# Side-chain replacements in a minibinder against an SCP2 domain

The target is an SCP2 sterol-binding domain-containing protein from Alphaproteobacteria, and the sequence used here may be a single domain of it.

Target sequence: MPVDQLTDQVRQRVTYAGAFGGRIKLDLNGEGTILLDGASAPPQVSNDDADSDATVKMSMDTLRGLLDGTQDPTLAFMTGKIKVDGSMGYAMKLASLLEE

The site is largely helical. It includes the target's P73, T74, L75, F77, M78 and T79, with M88, M92, A95 and S96 nearby. The acidic residues D72, E99 and E100 lie in loops beside this mostly nonpolar surface.

The starting design is a helical minibinder of 83 residues: SREEVKERMFEFLKTLPREELPELFAFHIEVLEAKIARAERRRSPKLERLKRLLARARELQEKSRAGPTEELKREMVDVVVAV

Structure prediction before any mutation:
């Protein structure tokens, strides 16, 4: 349920986004996975645990804060609240898409 | 504490590949522009400070392309934490 609600919010945020040519996997510290597939516009959002160009790890609380604007995304990167395996460029793209 | 936060942020910048520093600040500039737009709509007293931070972030981004010093990284931490 919490992962489903967060997934719906992420899908809502990318409704008007353009394609970005890759896949970004959001790992909620083992509590769930949200996949953003940027092959098309809008990017397709699912809970599939597929291969990705970047895996971005954060807590559910950090994701909530990014979505509601209470967590500055640059600060989150620089303090380790967001951990990246793969392309930092895709991770910053993810954070940009989540910006209110 | 604020000093512990700054130290973590400085450590992050030390490990970031140098070619990614300008991209990090391109990202932060977008964040600041969004905050400024919101501050304008709400007539926030923070608006002038945000504009100064934006101007400084743009300057630091440009300097980072020439190879960042430790002093530059400290300035970058200060710009981000001040938001």
């Amino acid at each position: 349920m919490p992962v489903d609600q967060l997934t719906d919010q992420v899908r809502q945020r990318v409704t008007y986004a353009g394609a970005f040519g890759g896949r970004i996997k959001l790992d909620l510290n083992g509590e769930g996975t949200i996949l953003l597939d940027g092959a098309s516009a809008p990017p397709q959002v699912s809970n599939d645990d597929a291969d990705s160009d970047a895996t971005v790890k954060m807590s559910m609380d950090t994701l909530r804060g990014l979505l509601d604007g209470t967590q500055d995304p640059t600060l989150a990167f620089m303090t380790g609240k967001i951990k990246v395996d793969g392309s930092m460029g895709y991770a910053m793209k993810l954070a940009s898409l989540l910006e209110e | 504490s604020r000093e512990e936060v700054k130290e973590r942020m400085f450590e992050f910048l030390k490990t970031l590949p140098r070619e990614e520093l300008p991209e990090l600040f391109a990202f932060h500039i977008e964040v600041l522009e969004a905050k400024i737009a919101r501050a304008e709509r709400r007539r926030s007293p923070k608006l002038e400070r945000l504009k100064r931070l934006l101007a400084r972030a743009r300057e630091l981004q440009e300097k980072s392309r020439a190879g960042p010093t430790e002093e530059l990284k400290r300035e970058m931490v200060d710009v981000v934490v001040a938001v």

All structures and binding outcomes below come from computation, not from measurement. Each mutant is built on the best design so far, called the current lead, and compared with it. Replacements are always in the binder.

## 1. F12L/V83L

F12L/V83L is predicted to bind far worse than the starting design, which remains the current lead. F12, in helix 1, rests against the target's F77 and M78, while the C-terminal V83 only grazes the target's D72. The mutant cannot be placed reliably, so its contacts are unknown. Leucine may cover the nonpolar patch less well than a ring, but either replacement could be responsible.

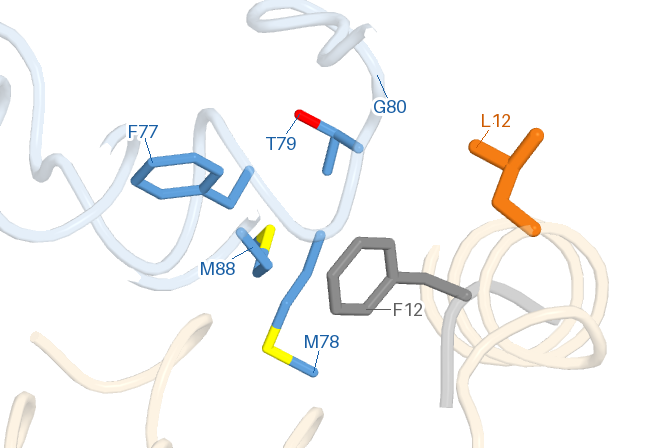
F12L overlaid on the earlier design's pose near the target's F77, M78 and M88, with the old side chain gray, the new one orange and target residues blue. In every panel, a dashed line is a polar contact in that particular model; the text goes by what most predictions agree on, which may be fewer bonds.

## 2. L24F

L24F underperforms badly in silico and is dropped. L24, in helix 2, lies against the target's M78, and with phenylalanine there the model finds no dependable binding arrangement. The larger ring may be hard to accommodate in this background, though there are no contacts to confirm that.

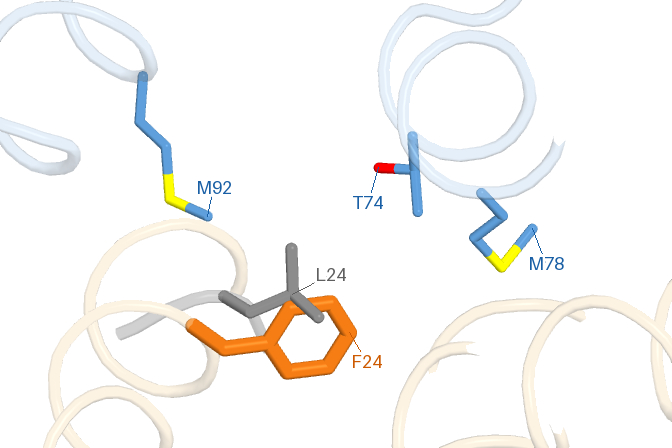
L24F beside the target's T74, M78 and M92.

## 3. R8T/F27L

R8T/F27L is predicted to be harmless but no gain, so the current lead stands. Position 8, in helix 1, only brushes the target's M78 and T79 with either side chain. F27, in helix 2, spans the target's P73, T74, F77, M92, A95 and S96, whereas leucine keeps just F77 and M92. A new hydrogen bond from the binder's E30 to the target's S96 may offset the smaller footprint.

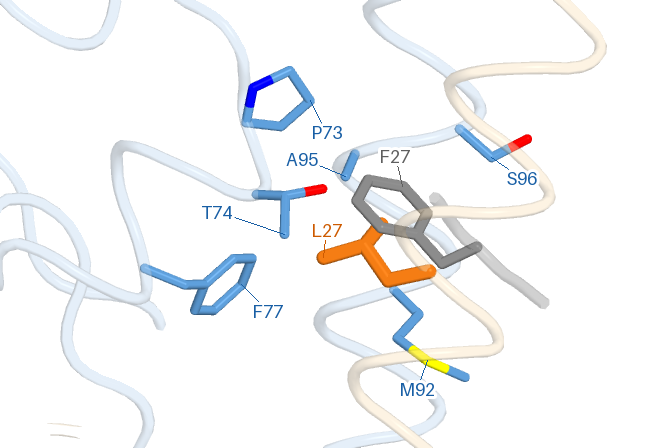
F27L among the target's P73, T74, F77, M92, A95 and S96.

## 4. T15S

T15S is a predicted gain and becomes the current lead. Neither threonine nor serine at this helix 1 position makes a lasting contact with the target, so contacts do not explain the result. Removing a β-branched side chain may subtly change how the helix sits within the binder.

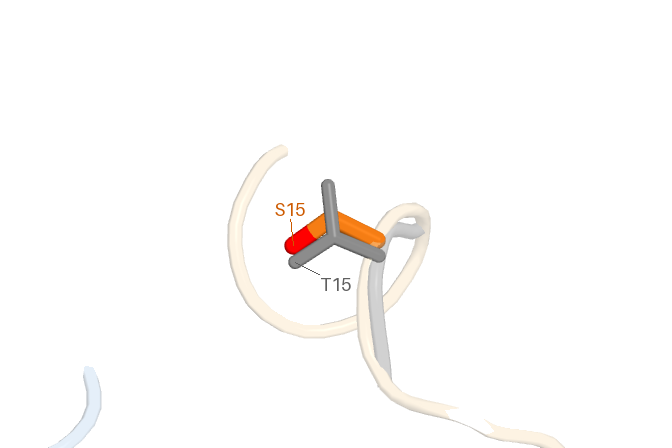
T15S, with no target residue close enough to be drawn.

## 5. V5A/L24I

V5A/L24I is predicted to destabilize the complex greatly and is not kept. Position 5, in helix 1, stays at the fringe of the target's T79. L24, which in the current lead only skims the target's T74 and M92, becomes an isoleucine resting on F77. The binder's F27 loses that same F77, and its E20 loses the target's M88, although K35 gains a salt bridge to the target's E99. Isoleucine may crowd F27 aside, but its effect cannot be separated from that of V5A.

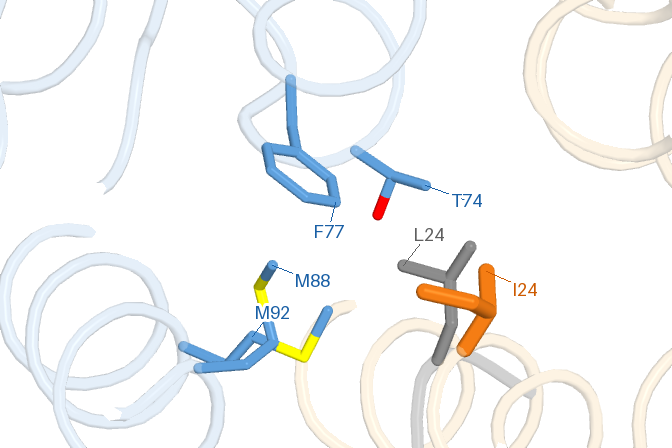
L24I near the target's T74, F77, M88 and M92.

## 6. V83I

A large predicted loss follows V83I, and valine stays. This terminal loop residue has only a glancing contact with the target's D72, yet the mutant yields no trustworthy model of the complex. So faint a contact does not account for the size of the effect.

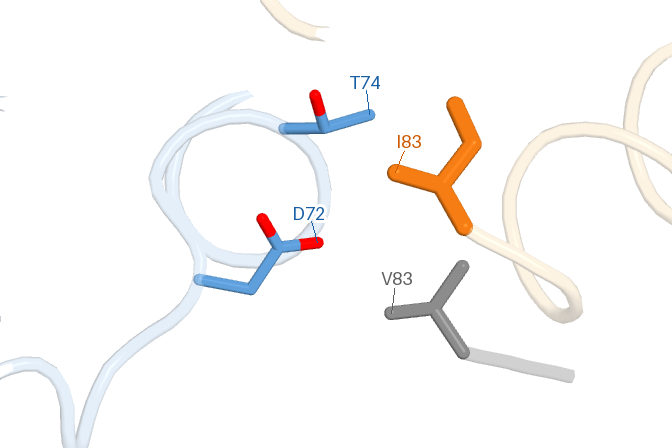
V83I near the target's D72 and T74.

## 7. F12W/F27M

F12W/F27M is predicted to bind worse and is set aside. W12 keeps the target's F77 and M78 and adds a hydrogen bond to the F77 backbone. M27 holds the target's T74, F77 and M92 but gives up P73 and A95. Elsewhere, the binder's E30 gains a hydrogen bond to S96 and its V31 reaches E99, while its R8 leaves T79. The new polar contacts may not repay the reduced nonpolar coverage, though neither replacement is tested alone.

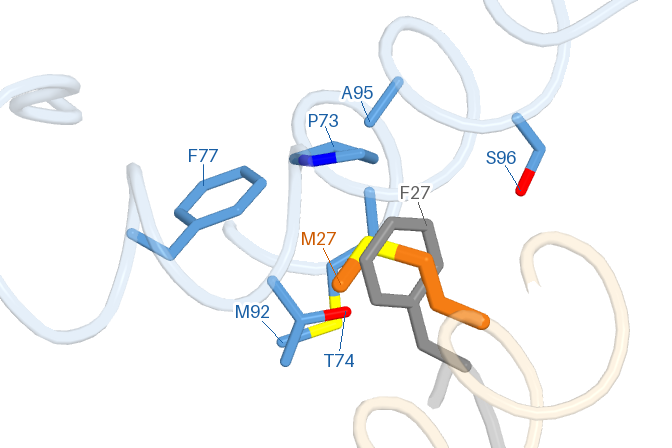
F27M facing the target's P73, T74, F77, M92, A95 and S96.

## 8. E23T/E30Y

E23T/E30Y underperforms in silico, leaving the current lead unchanged. Both positions are in helix 2. T23 touches the target's M92 as E23 does, and Y30 leans on the target's S96, which E30 hardly reaches. The binder's E20, however, loses the target's M88. That loss may contribute, as may the weaker helix preference of the new residues.

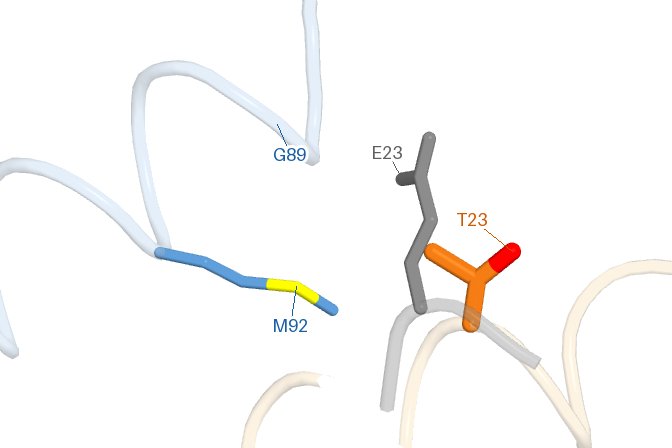
E23T beside the target's G89 and M92.

## 9. L21F/L24F

L21F/L24F outperforms the current lead in silico and replaces it, with T15S retained. Position 21, in helix 2, has no persistent target contact before or after. Where L24 only skims the target's T74 and M92, F24 nestles among T74, F77, M78 and M92. The binder's K35 also settles against the target's D72, while its E20 loses M88.

An aromatic ring is a natural partner for methionine and phenylalanine side chains. Yet L24F alone is a large predicted loss in mutant 2, so the ring's fit seems to depend on its surroundings, perhaps on S15, F21 or both. The gain belongs to the pair in this background.

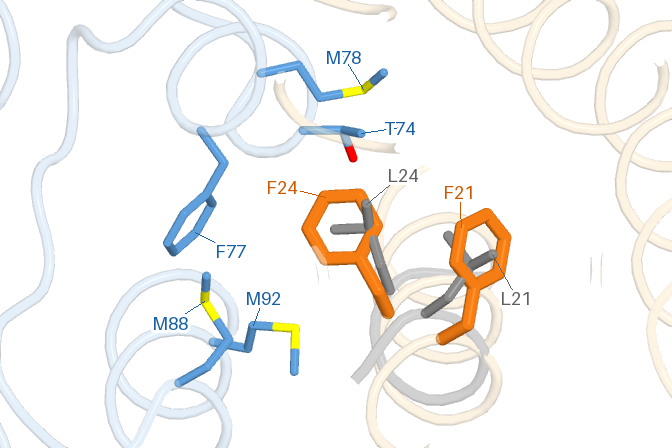
L24F and L21F, shown with the target's T74, F77, M78, M88 and M92.

## 10. E30F/R38Y

E30F/R38Y is predicted to be very harmful and is discarded. In the current lead, the binder's E30 hydrogen-bonds to the target's S96. R38, further along helix 2, forms a salt bridge with the target's E99 and lies against E100, hydrogen-bonding to its backbone. The mutant has no credible modelled position on the target. Phenylalanine cannot keep the bond to S96 and tyrosine cannot form a salt bridge, so the pair probably suits this polar edge poorly.

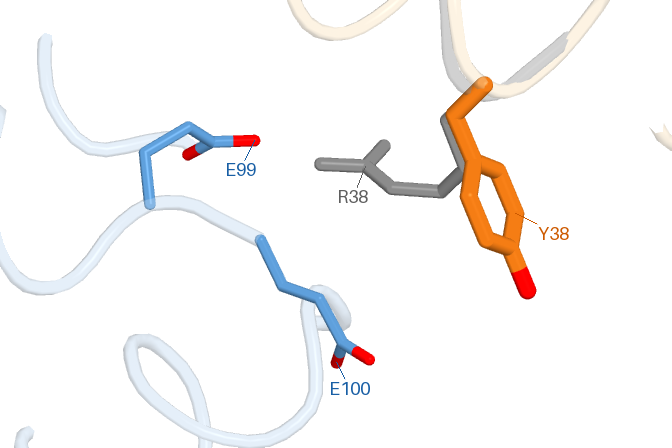
R38Y overlaid on the earlier design's pose beside the target's E99 and E100.

## 11. E11N

E11N leaves predicted binding about the same and is not carried forward. Neither side chain at this helix 1 position engages the target consistently, which fits the indifference to losing its charge.

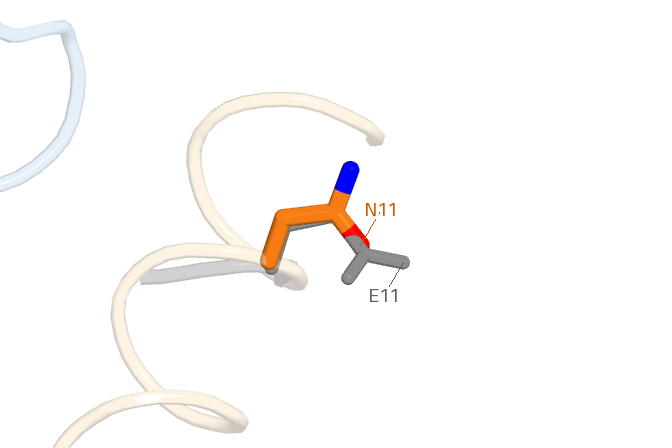
E11N, with no target residue near enough to appear.

## 12. R8G/F27L

R8G/F27L is predicted to bind much worse, and the current lead holds. R8 rests on the target's T79, whereas glycine only comes near M78. F27 covers the target's P73, F77, M92 and A95, and leucine retains M92 alone. The binder's F12 also loses M88, and its F24 loses M92. The salt bridge to the target's E99 passes from R38 to K35, and E30 comes to rest on S96. Thinner nonpolar packing is a plausible cause, and glycine may also loosen helix 1.

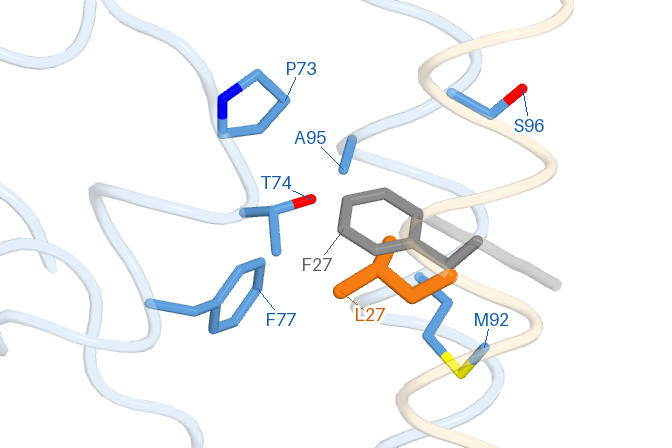
F27L shown against the target's P73, T74, F77, M92, A95 and S96.

## 13. E30D/K35A

E30D/K35A brings a steep predicted loss and is rejected. The binder's E30 hydrogen-bonds to the target's S96, and K35, also in helix 2, lies against the target's D72 in a salt bridge. Alanine cannot make that bridge, and aspartate may be too short to reach S96. The mutant's placement is too uncertain to show which matters more.

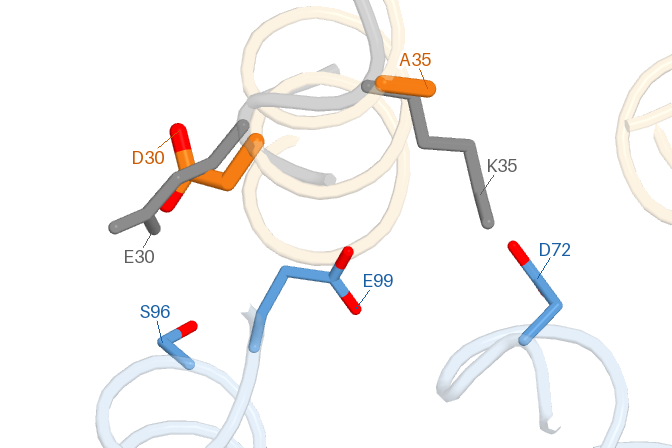
E30D and K35A overlaid on the earlier design's pose near the target's D72, S96 and E99.

## 14. F25Q/I36V

F25Q/I36V is predicted to be helpful and becomes the current lead, on top of T15S/L21F/L24F. Neither helix 2 position holds a steady target contact, before or after. The changes appear elsewhere: the binder's E20 and F24 reach the target's M88, and its R42 forms a salt bridge with E100. Meanwhile, the binder's E23 leaves M92, and its H28 loses a hydrogen bond to T74. A small shift of helix 2 could explain this exchange, but neither replacement can be credited alone.

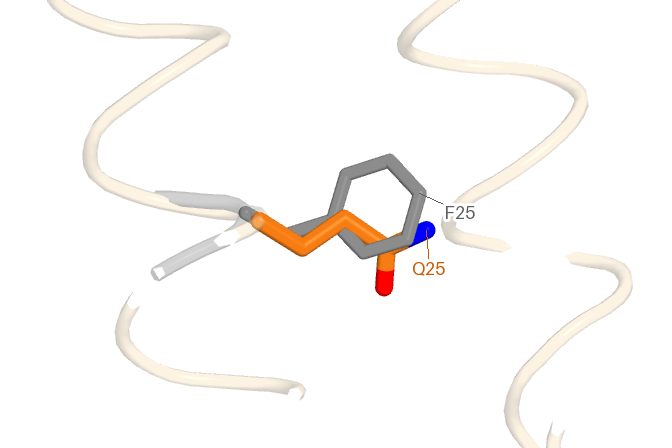
F25Q, with no target residue within drawing range.

## 15. F27L

F27L on its own is predicted to destabilize the complex severely, so F27 stays. The ring touches the target's P73, F77, M92 and A95, while leucine reaches only M92. The binder's M9, E20 and K35 also lose their packing against the target's T79, M88 and D72, respectively. New contacts from E30 to S96, including a hydrogen bond, and from V31 to E99 evidently do not compensate.

Leucine is tolerated in mutant 3, where it still reaches F77 and position 24 is also leucine. The need for a ring at 27 may therefore depend on the neighboring side chains.

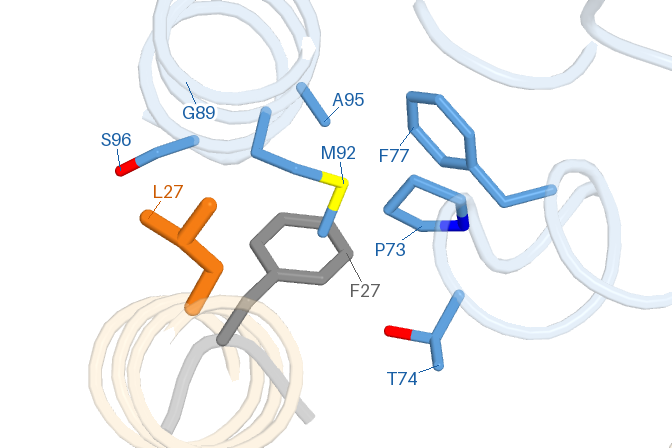
F27L surrounded by the target's P73, T74, F77, G89, M92, A95 and S96.

## 16. V5Y/F24V

V5Y/F24V underperforms by a wide margin in silico and is not adopted. Tyrosine at 5, like valine, hardly meets the target's T79. F24 contacts the target's T74, F77, M78, M88 and M92, but valine keeps only F77. The binder's F12 and E20 lose M88, and its M9 loses T79, while its A26, F27 and E30 gain M92, T74 and S96, respectively. Valine probably leaves the center underfilled, although V5Y may share the blame.

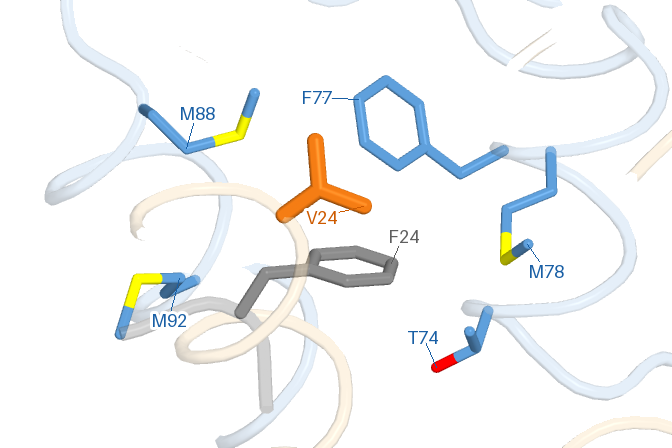
F24V amid the target's T74, F77, M78, M88 and M92.

## 17. M9F/H28F

M9F/H28F is predicted to bind far worse and is dropped. M9, in helix 1, lies along the target's L75, M78 and T79, and phenylalanine gives up T79. In helix 2, F28 touches the target's T74 just as H28 does. The binder's F24 loses M88 and M92, and its E20 loses M88. The bulkier, stiffer pair may tilt the binder away from these methionines.

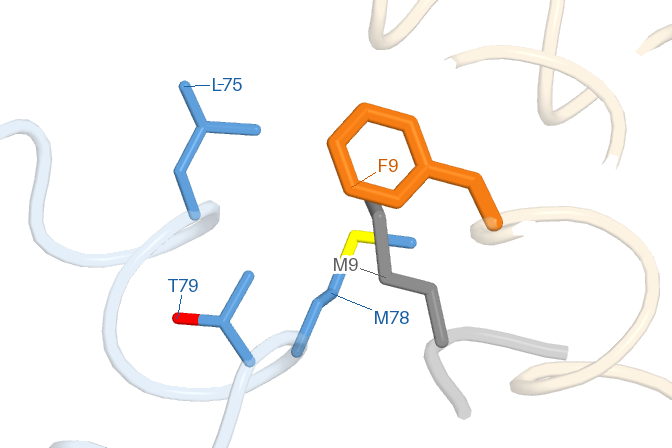
M9F next to the target's L75, M78 and T79.

## The final design and what the target wants

The best design overall is mutant 14, carrying T15S/L21F/L24F/F25Q/I36V. It is predicted to bind far better than the starting design, and its interface is modelled with confidence.

Final sequence: SREEVKERMFEFLKSLPREEFPEFQAFHIEVLEAKVARAERRRSPKLERLKRLLARARELQEKSRAGPTEELKREMVDVVVAV

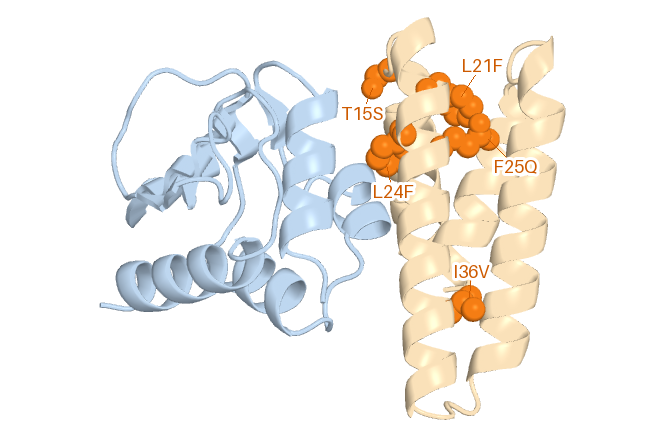
The whole final complex, with the target pale blue, the binder pale orange and side chains that differ from the start as orange spheres.

The predictions favor broad nonpolar coverage of the target's F77, M78, M88 and M92. The binder's F12, F24 and F27 provide much of it, with F27 extending to P73 and A95. Around them, flexible M9 and aliphatic L13 and V80 gather on the target's M78, while H28 meets T74, V31 meets P73, and R8 and E20 border T79 and M88. At the acidic edge, the favored design presents long, positive side chains: K35 to the target's D72, R38 to E99 and R42 to E100.

The predictions argue against shrinking F24 or F27 in the final arrangement, and against enlarging V83. Mutants that remove the charge at 35 or 38, or put phenylalanine at 9 and 28, also fare badly, though that evidence comes from paired replacements. Finally, the rings are favored only in a suitable setting. Every predicted gain includes a replacement with no steady target contact, and F24 is favored only alongside S15 and F21.